# Side-chain replacements in a nanobody against Pantoea superoxide dismutase

The target was a Pantoea protein annotated as superoxide dismutase, possibly a single domain of it. Its site combined helical residues, a neighbouring strand and nearby loops.

Target sequence: MKFLVLLTPVAGRDPAEFRPYAVAEMQAVWNDYKAGALREIYFSPSPLIVSVIYETSARDELETLVARLPMVEADLLSVQIVEMGPMHSFEVLFAPTAA

Starting nanobody: QVQLVESGGGLVQAGGSLRLSCAVSGRTSNVLVMGWFRQAPGKEREFVATILVLKNRLLYADSVKGRFTISRDTAKNMVFLQMNSLKIEDTALYYCAVSRTYRANRFLLPSEYDYWGQGTQVTVSS

The two are predicted to dock like this:
Amino acid sequence: MKFLVLLTPVAGRDPAEFRPYAVAEMQAVWNDYKAGALREIYFSPSPLIVSVIYETSARDELETLVARLPMVEADLLSVQIVEMGPMHSFEVLFAPTAA
Amino acid sequence: QVQLVESGGGLVQAGGSLRLSCAVSGRTSNVLVMGWFRQAPGKEREFVATILVLKNRLLYADSVKGRFTISRDTAKNMVFLQMNSLKIEDTALYYCAVSRTYRANRFLLPSEYDYWGQGTQVTVSS
Repeated sequence: MKFLVLLTPVAGRDPAEFRPYAVAEMQAVWNDYKAGALREIYFSPSPLIVSVIYETSARDELETLVARLPMVEADLLSVQIVEMGPMHSFEVLFAPTAA
Repeated sequence: QVQLVESGGGLVQAGGSLRLSCAVSGRTSNVLVMGWFRQAPGKEREFVATILVLKNRLLYADSVKGRFTISRDTAKNMVFLQMNSLKIEDTALYYCAVSRTYRANRFLLPSEYDYWGQGTQVTVSS
């Protein structure tokens, strides 16, 4: 199963609160990447969003991986999870032309 | 995208029990917070109980703690509220609600929930 996870700073948090977690957060991301569950990670500066692509065997595995991220555990990040599937609309490119 | 249908409300004598059910359908895989709220006539909608998926925690309003239990059946996409030792003050329209976003310390607020059911009436008589 493939998931998009959106991580955004909790409003009103001082940026300095994040700094003690930076190494632990990146280590957790690296470990999950090496294990094959975390596939891609991207930073958007405005609005500030970290976008993560996970692939796991089940939703429960995904929840475990996200819940143990140090900044999620510390309630510094808001989390949104979006399950993704194949882009079925590509089929229109291979269907007979309507006429 | 997410539809909620509550059931199990009714008339019950004080001291009795009811079990409320909430059938959750649609894009349920995106849900991170599941809760129950209630609204008595002339009052604001108030928090009752919530399930925080990412924290694996159950939270309750002080007024229902020890009497109510929130639970879910993940396979059936059901959320439940077991209400025991019911009091007249528990009389209200009970709503199930879900959020796709987890924000710490925000799940007590009705405004943080994306989708709501239509409610089921619980009436406690003496």

Numbering runs sequentially along each chain, without an antibody scheme. All structures and binding effects here came from prediction, not laboratory measurement. Each mutant was built from and compared with the best design so far, called the reference.

## Ser29 to Thr and Leu54 to Tyr

In the binder's CDR1, Ser29 hydrogen-bonded to target Arg59 and Glu83, while Leu54 in CDR2 packed against target Glu63, Val66 and Val79. The mutant's predicted grip loosened. No reliable pose emerged; tyrosine may have crowded the leucine's patch, but threonine could also have contributed.

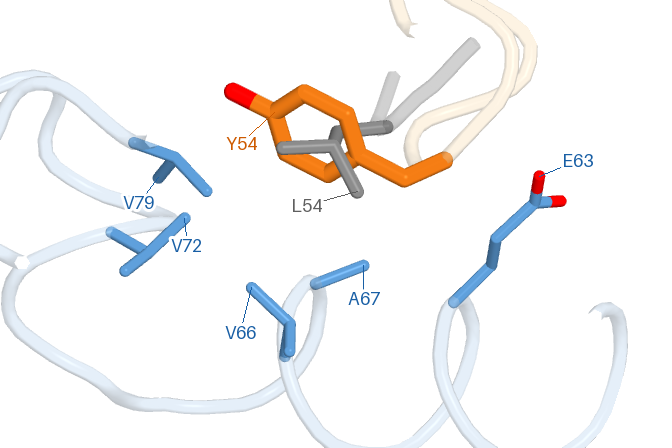
Leu54 to Tyr near target Glu63, Val66 and Val79, with the old side chain gray, the new orange and target residues blue. Each close-up shows one of several predicted models, with close polar atoms joined by dashes; the text follows the consensus of the predictions, so the two can differ.

## Lys55 to Glu

Binder Lys55 formed a salt bridge with target Asp75 and hydrogen bonds to the backbone of Val72 and Glu73. The binder bearing glutamate was predicted to underperform the reference. Its placement was uncertain, plausibly because the new acid repelled target Glu73 and Asp75.

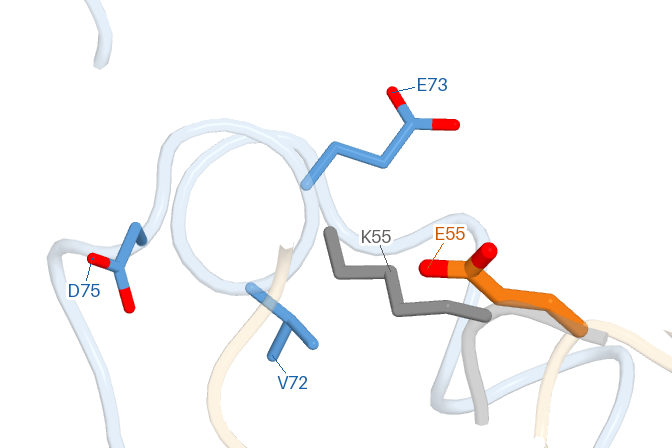
Lys55 to Glu near target Val72, Glu73 and Asp75.

## Leu54 to Val and Tyr102 to Arg

Binder Leu54 lay between the target's helix and strand. Tyr102, in CDR3, hydrogen-bonded to target Asp75 and paired backbone to backbone with Val79. These replacements appeared to impair predicted binding. The model found no dependable arrangement, and either valine's shorter reach or the lost ring could have been responsible.

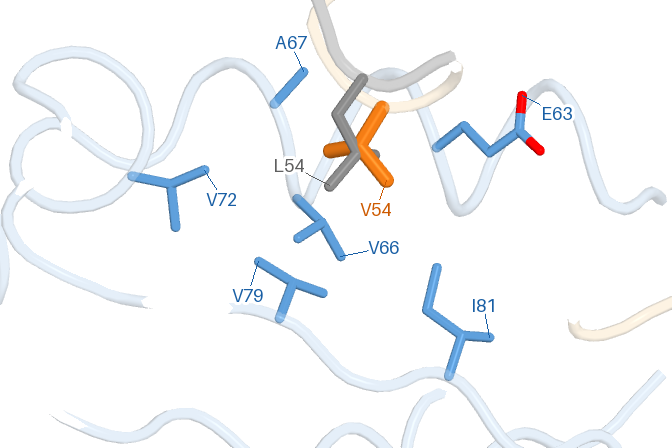
Leu54 to Val near target Glu63, Val66 and Val79.

## Thr101 to Arg and Tyr102 to Lys

Binder Thr101 grazed target Val79 and Gln80, next to Tyr102's backbone pairing. The mutant showed reduced binding in the prediction. Without a trustworthy pose, one can only infer that long, charged side chains suited this partly hydrophobic strand poorly.

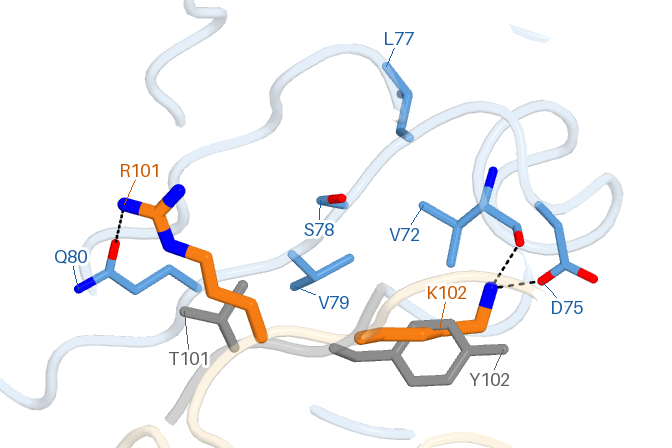
Thr101 to Arg and Tyr102 to Lys near target Asp75, Val79 and Gln80.

## Leu54 to Asn and Arg103 to Phe

Binder Leu54 covered target Val66 and Val79, whereas Arg103 only brushed Ser78. Here the replacements lowered predicted binding. The complex was not reliably placed. Polar asparagine may have matched the valines badly, though its effect was inseparable from phenylalanine's.

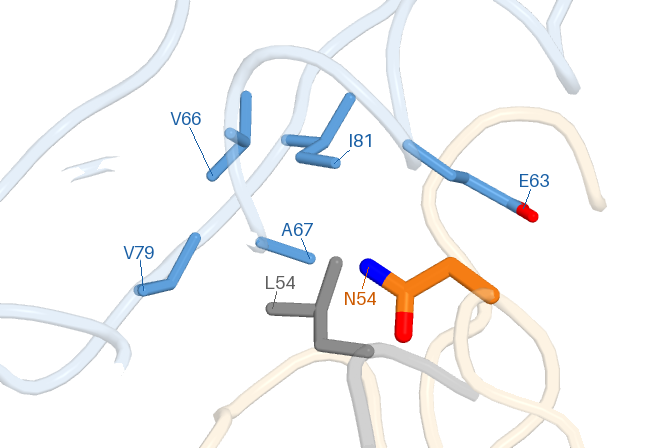
Leu54 to Asn, laid onto the earlier design's pose, near target Glu63, Val66 and Val79.

## Asn30 to Ser and Arg100 to Leu

Binder Asn30 hydrogen-bonded to the backbone of target Glu83, and Arg100 lightly touched Val79, Gln80 and Ile81. With this pair, predicted binding improved, and the mutant became the reference. Ser30 bonded to the backbone of Ile81 instead, Leu100 remained peripheral, and binder Thr101 gained packing against Gln80. Smaller side chains may have let the loops settle against the strand, but neither replacement was tested alone.

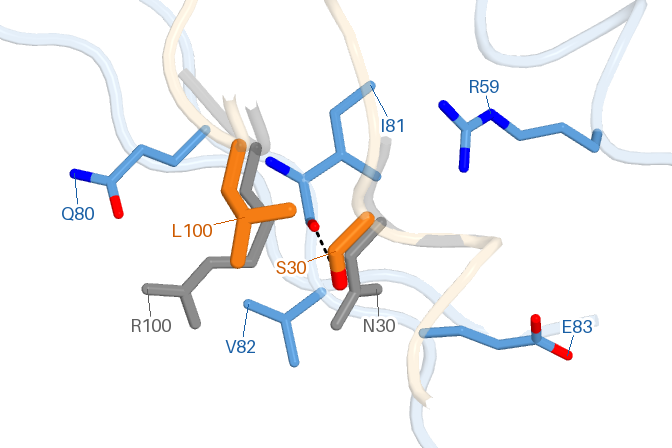
Asn30 to Ser and Arg100 to Leu near target Gln80, Ile81 and Glu83.

## Ser30 to Arg

Binder Ser30 held the backbone of target Ile81 by a hydrogen bond. The arginine mutant's predicted grip loosened sharply. No convincing pose remained, suggesting that a long cation fitted poorly against the strand and near target Arg59.

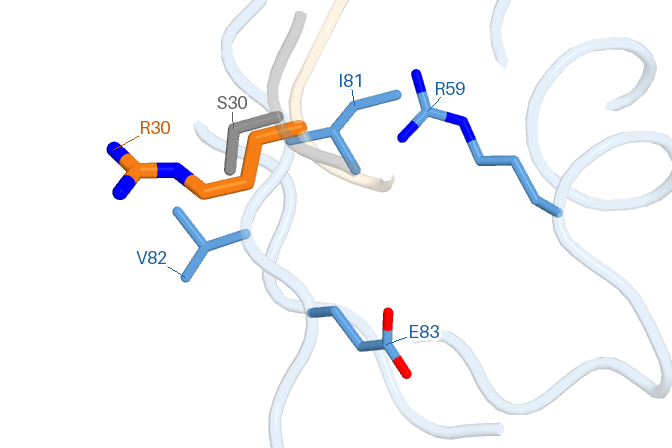
Ser30 to Arg near target Arg59, Ile81 and Glu83.

## Val31 to Ile and Tyr102 to Lys

Binder Val31 made a backbone hydrogen bond to target Arg59, while Tyr102 bonded to Asp75 and both paired with and packed against Val79. The binder bearing both replacements fell far below the reference in the prediction. Its position was unresolved. Losing the ring again was a plausible cause, although isoleucine's extra bulk could have mattered.

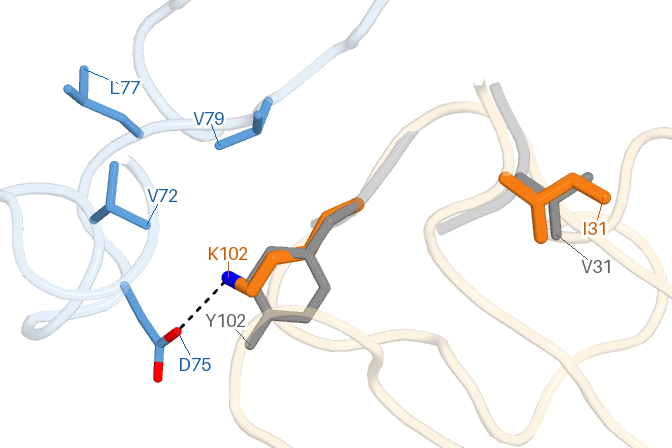
Val31 to Ile and Tyr102 to Lys, shown with target Val72, Asp75 and Val79.

## Ala104 to Lys

Binder Ala104, in CDR3, rested against target Asp75. Lysine appeared to improve predicted binding greatly, and this mutant became the reference. Lys104 packed against Glu73 and Asp75, formed a salt bridge with Glu73 and hydrogen-bonded to both residues. Binder Lys55 also bridged to Glu73, and Thr101 bonded to Gln80. Complementing the acidic patch probably outweighed the loss of the Ser29 contacts with Glu83 and the Val31 bond to Arg59.

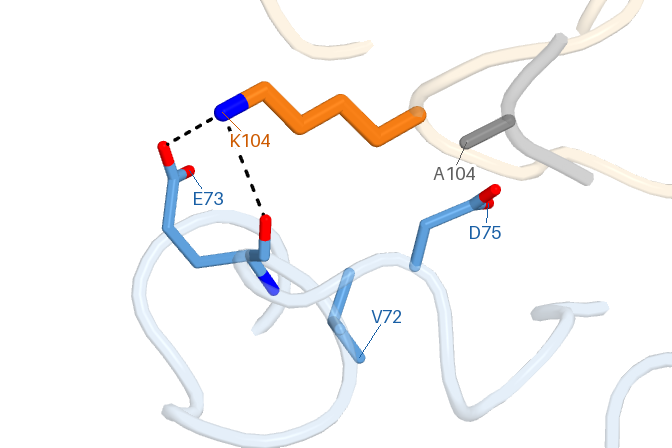
Ala104 to Lys, with the old binder laid onto the new pose, near target Val72, Glu73 and Asp75.

## Ser30 to Gly and Leu100 to Ala

Binder Ser30 bonded to target Ile81, and Leu100 skimmed Val79 and Gln80. The mutant showed greatly reduced binding in the model. It had no well-defined pose; losing serine's hydroxyl or leucine's support of the loop might explain this.

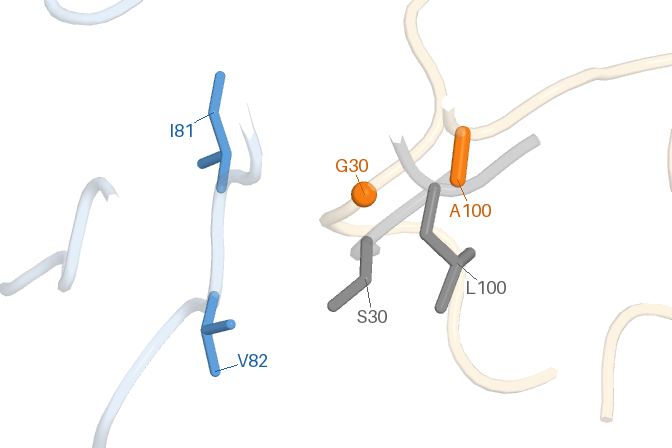
Ser30 to Gly and Leu100 to Ala, shown with target Ile81 and Val82.

## Val53 to Ile and Leu54 to Trp

In this reference, binder Val53 scarcely reached target Glu63, while Leu54 packed against it. Here the replacements lowered predicted binding steeply. No credible arrangement emerged. Tryptophan may have been too large beside the helix, although it was not tested alone.

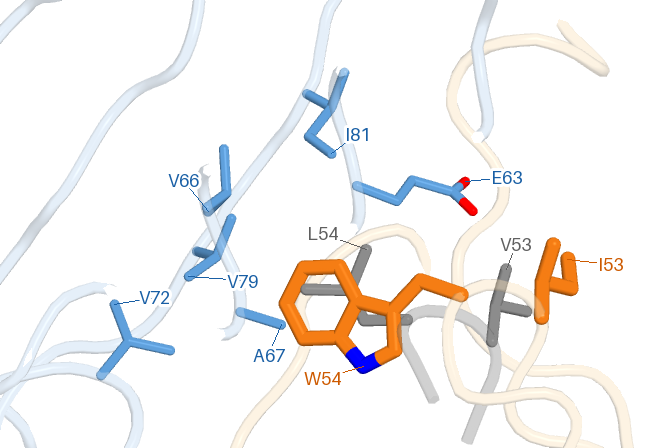
Val53 to Ile and Leu54 to Trp near target Glu63, Val66 and Val79.

## Tyr102 to Phe

Binder Tyr102 now packed against target Val72 and Val79 and kept its backbone pairing with Val79. Predicted binding was essentially unaffected, and the reference kept tyrosine. Phenylalanine preserved all these contacts, suggesting that the ring mattered and the hydroxyl was dispensable in this pose.

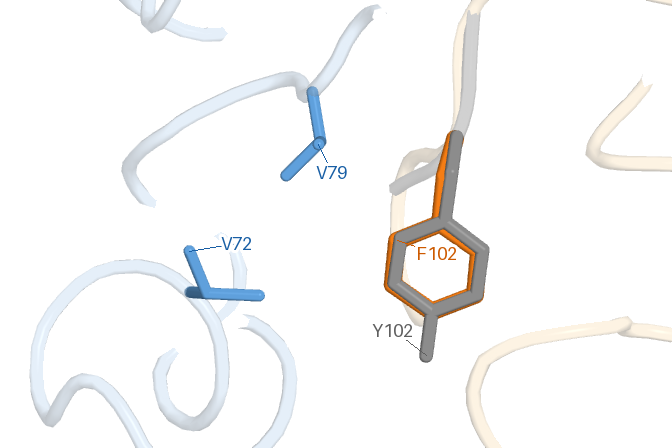
Tyr102 to Phe near target Val72 and Val79.

## Val31 to Leu and Lys104 to Arg

Binder Val31 made only glancing contact with target Arg59, while Lys104 engaged Glu73 and Asp75. The mutant's predicted grip weakened greatly. Leu31 made no consistent contact, and Arg104 lay against target Val10, near the like charge of Arg13. Binder Lys55 also lost its bridge to Glu73. Leaving the acidic patch probably hurt, though either replacement could have driven the shift.

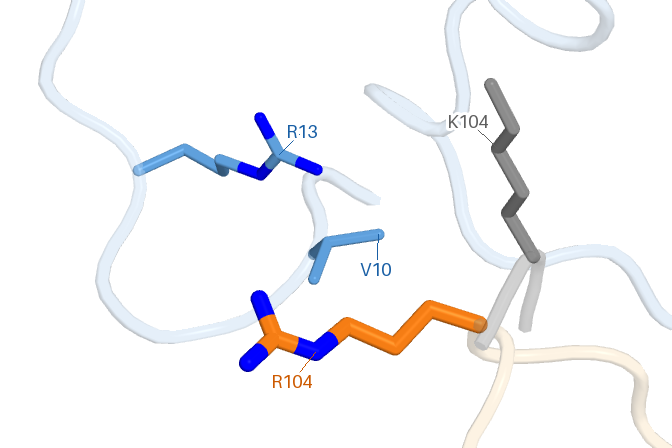
Lys104 to Arg, with the old binder laid onto the new pose, near target Val10 and Arg13.

## Tyr102 to Phe and Arg103 to Lys

Binder Tyr102 covered target Val72 and Val79. Arg103 packed against target Val10 and Ser78 and formed a salt bridge with Asp75, despite lying near Arg13. The binder bearing this pair was predicted to underperform the reference by a wide margin. Lys103 kept only the Ser78 contact, and Phe102 only its backbone pairing. Because phenylalanine alone had been neutral, lysine was the likelier cause, perhaps lacking arginine's reach and broad charged group.

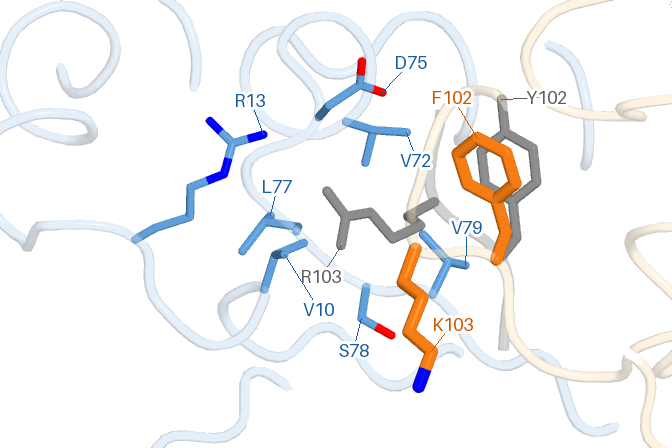
Tyr102 to Phe and Arg103 to Lys near target Val10, Asp75, Ser78 and Val79.

## Val53 to Tyr and Lys55 to Gly

Binder Val53 grazed target Glu63, while Lys55 packed against Ala67 and bridged to Glu73. These replacements appeared to improve predicted binding, and the mutant became the reference. Tyr53 and Gly55 only brushed Glu63 and Ala67 respectively, and binder Lys104 lost its hydrogen bond to the Glu73 backbone. The contacts did not explain the gain. They did suggest that position 55 needed no positive charge once Lys104 was present.

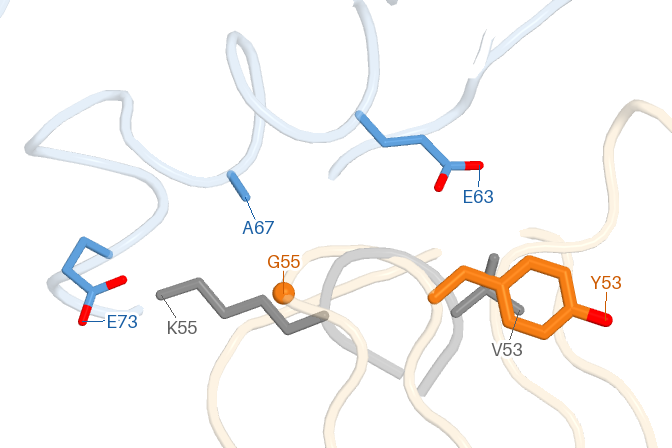
Val53 to Tyr and Lys55 to Gly near target Glu63, Ala67 and Glu73.

## Ser29 to Asp and Asn105 to Gly

Binder Ser29 made a backbone hydrogen bond to target Arg59, and Asn105 both bonded to and packed against Asp75. The mutant showed reduced binding in the prediction. Asp29 kept its bond and added another to the backbone of Glu83, but sat near that residue's negative charge. Gly105 kept its backbone bond and lost the packing. Repulsion, lost packing or both may have been responsible.

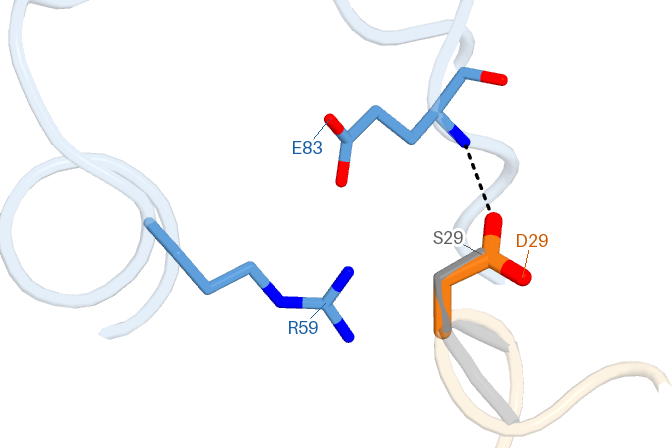
Ser29 to Asp near target Arg59 and Glu83.

## What the target favoured

The best design carried Asn30 to Ser, Val53 to Tyr, Lys55 to Gly, Arg100 to Leu and Ala104 to Lys. It was predicted to bind far better than the starting nanobody, with a confidently modelled interface.

Final sequence: QVQLVESGGGLVQAGGSLRLSCAVSGRTSSVLVMGWFRQAPGKEREFVATILYLGNRLLYADSVKGRFTISRDTAKNMVFLQMNSLKIEDTALYYCAVSLTYRKNRFLLPSEYDYWGQGTQVTVSS

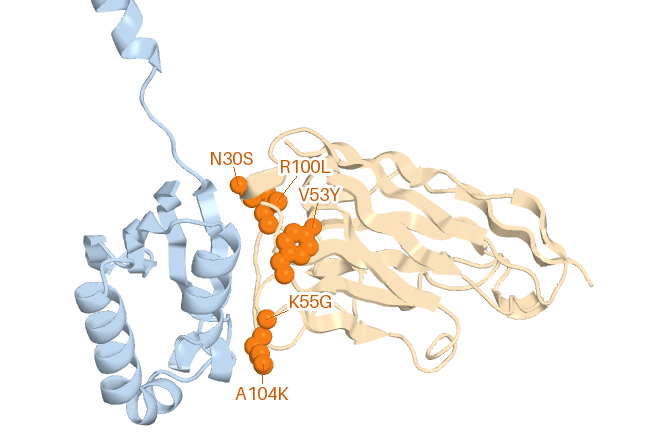
The final complex, with the target pale blue, the binder pale orange and side chains differing from the start as orange spheres.

The predictions favoured a binder that followed the target's strand. An aromatic ring at binder position 102 covered Val72 and Val79, with its backbone paired to Val79. Small polar Ser30 and Thr101 bonded to Ile81 and Gln80, Leu32 packed along the strand, and Ser29 held Arg59. Medium-sized, hydrophobic Leu54 spanned helix and strand, and every mutant replacing it fared worse, though each carried a second replacement.

At the target's acidic Glu73 and Asp75, the predictions favoured binder Lys104, the clearest single gain, supported by Arg103 and Asn105. They argued against an acid at position 55 and arginine at 30. Less certainly, given the paired replacements, they also argued against an acid at 29, a charged residue at 102, and exchanging lysine and arginine at 103 or 104.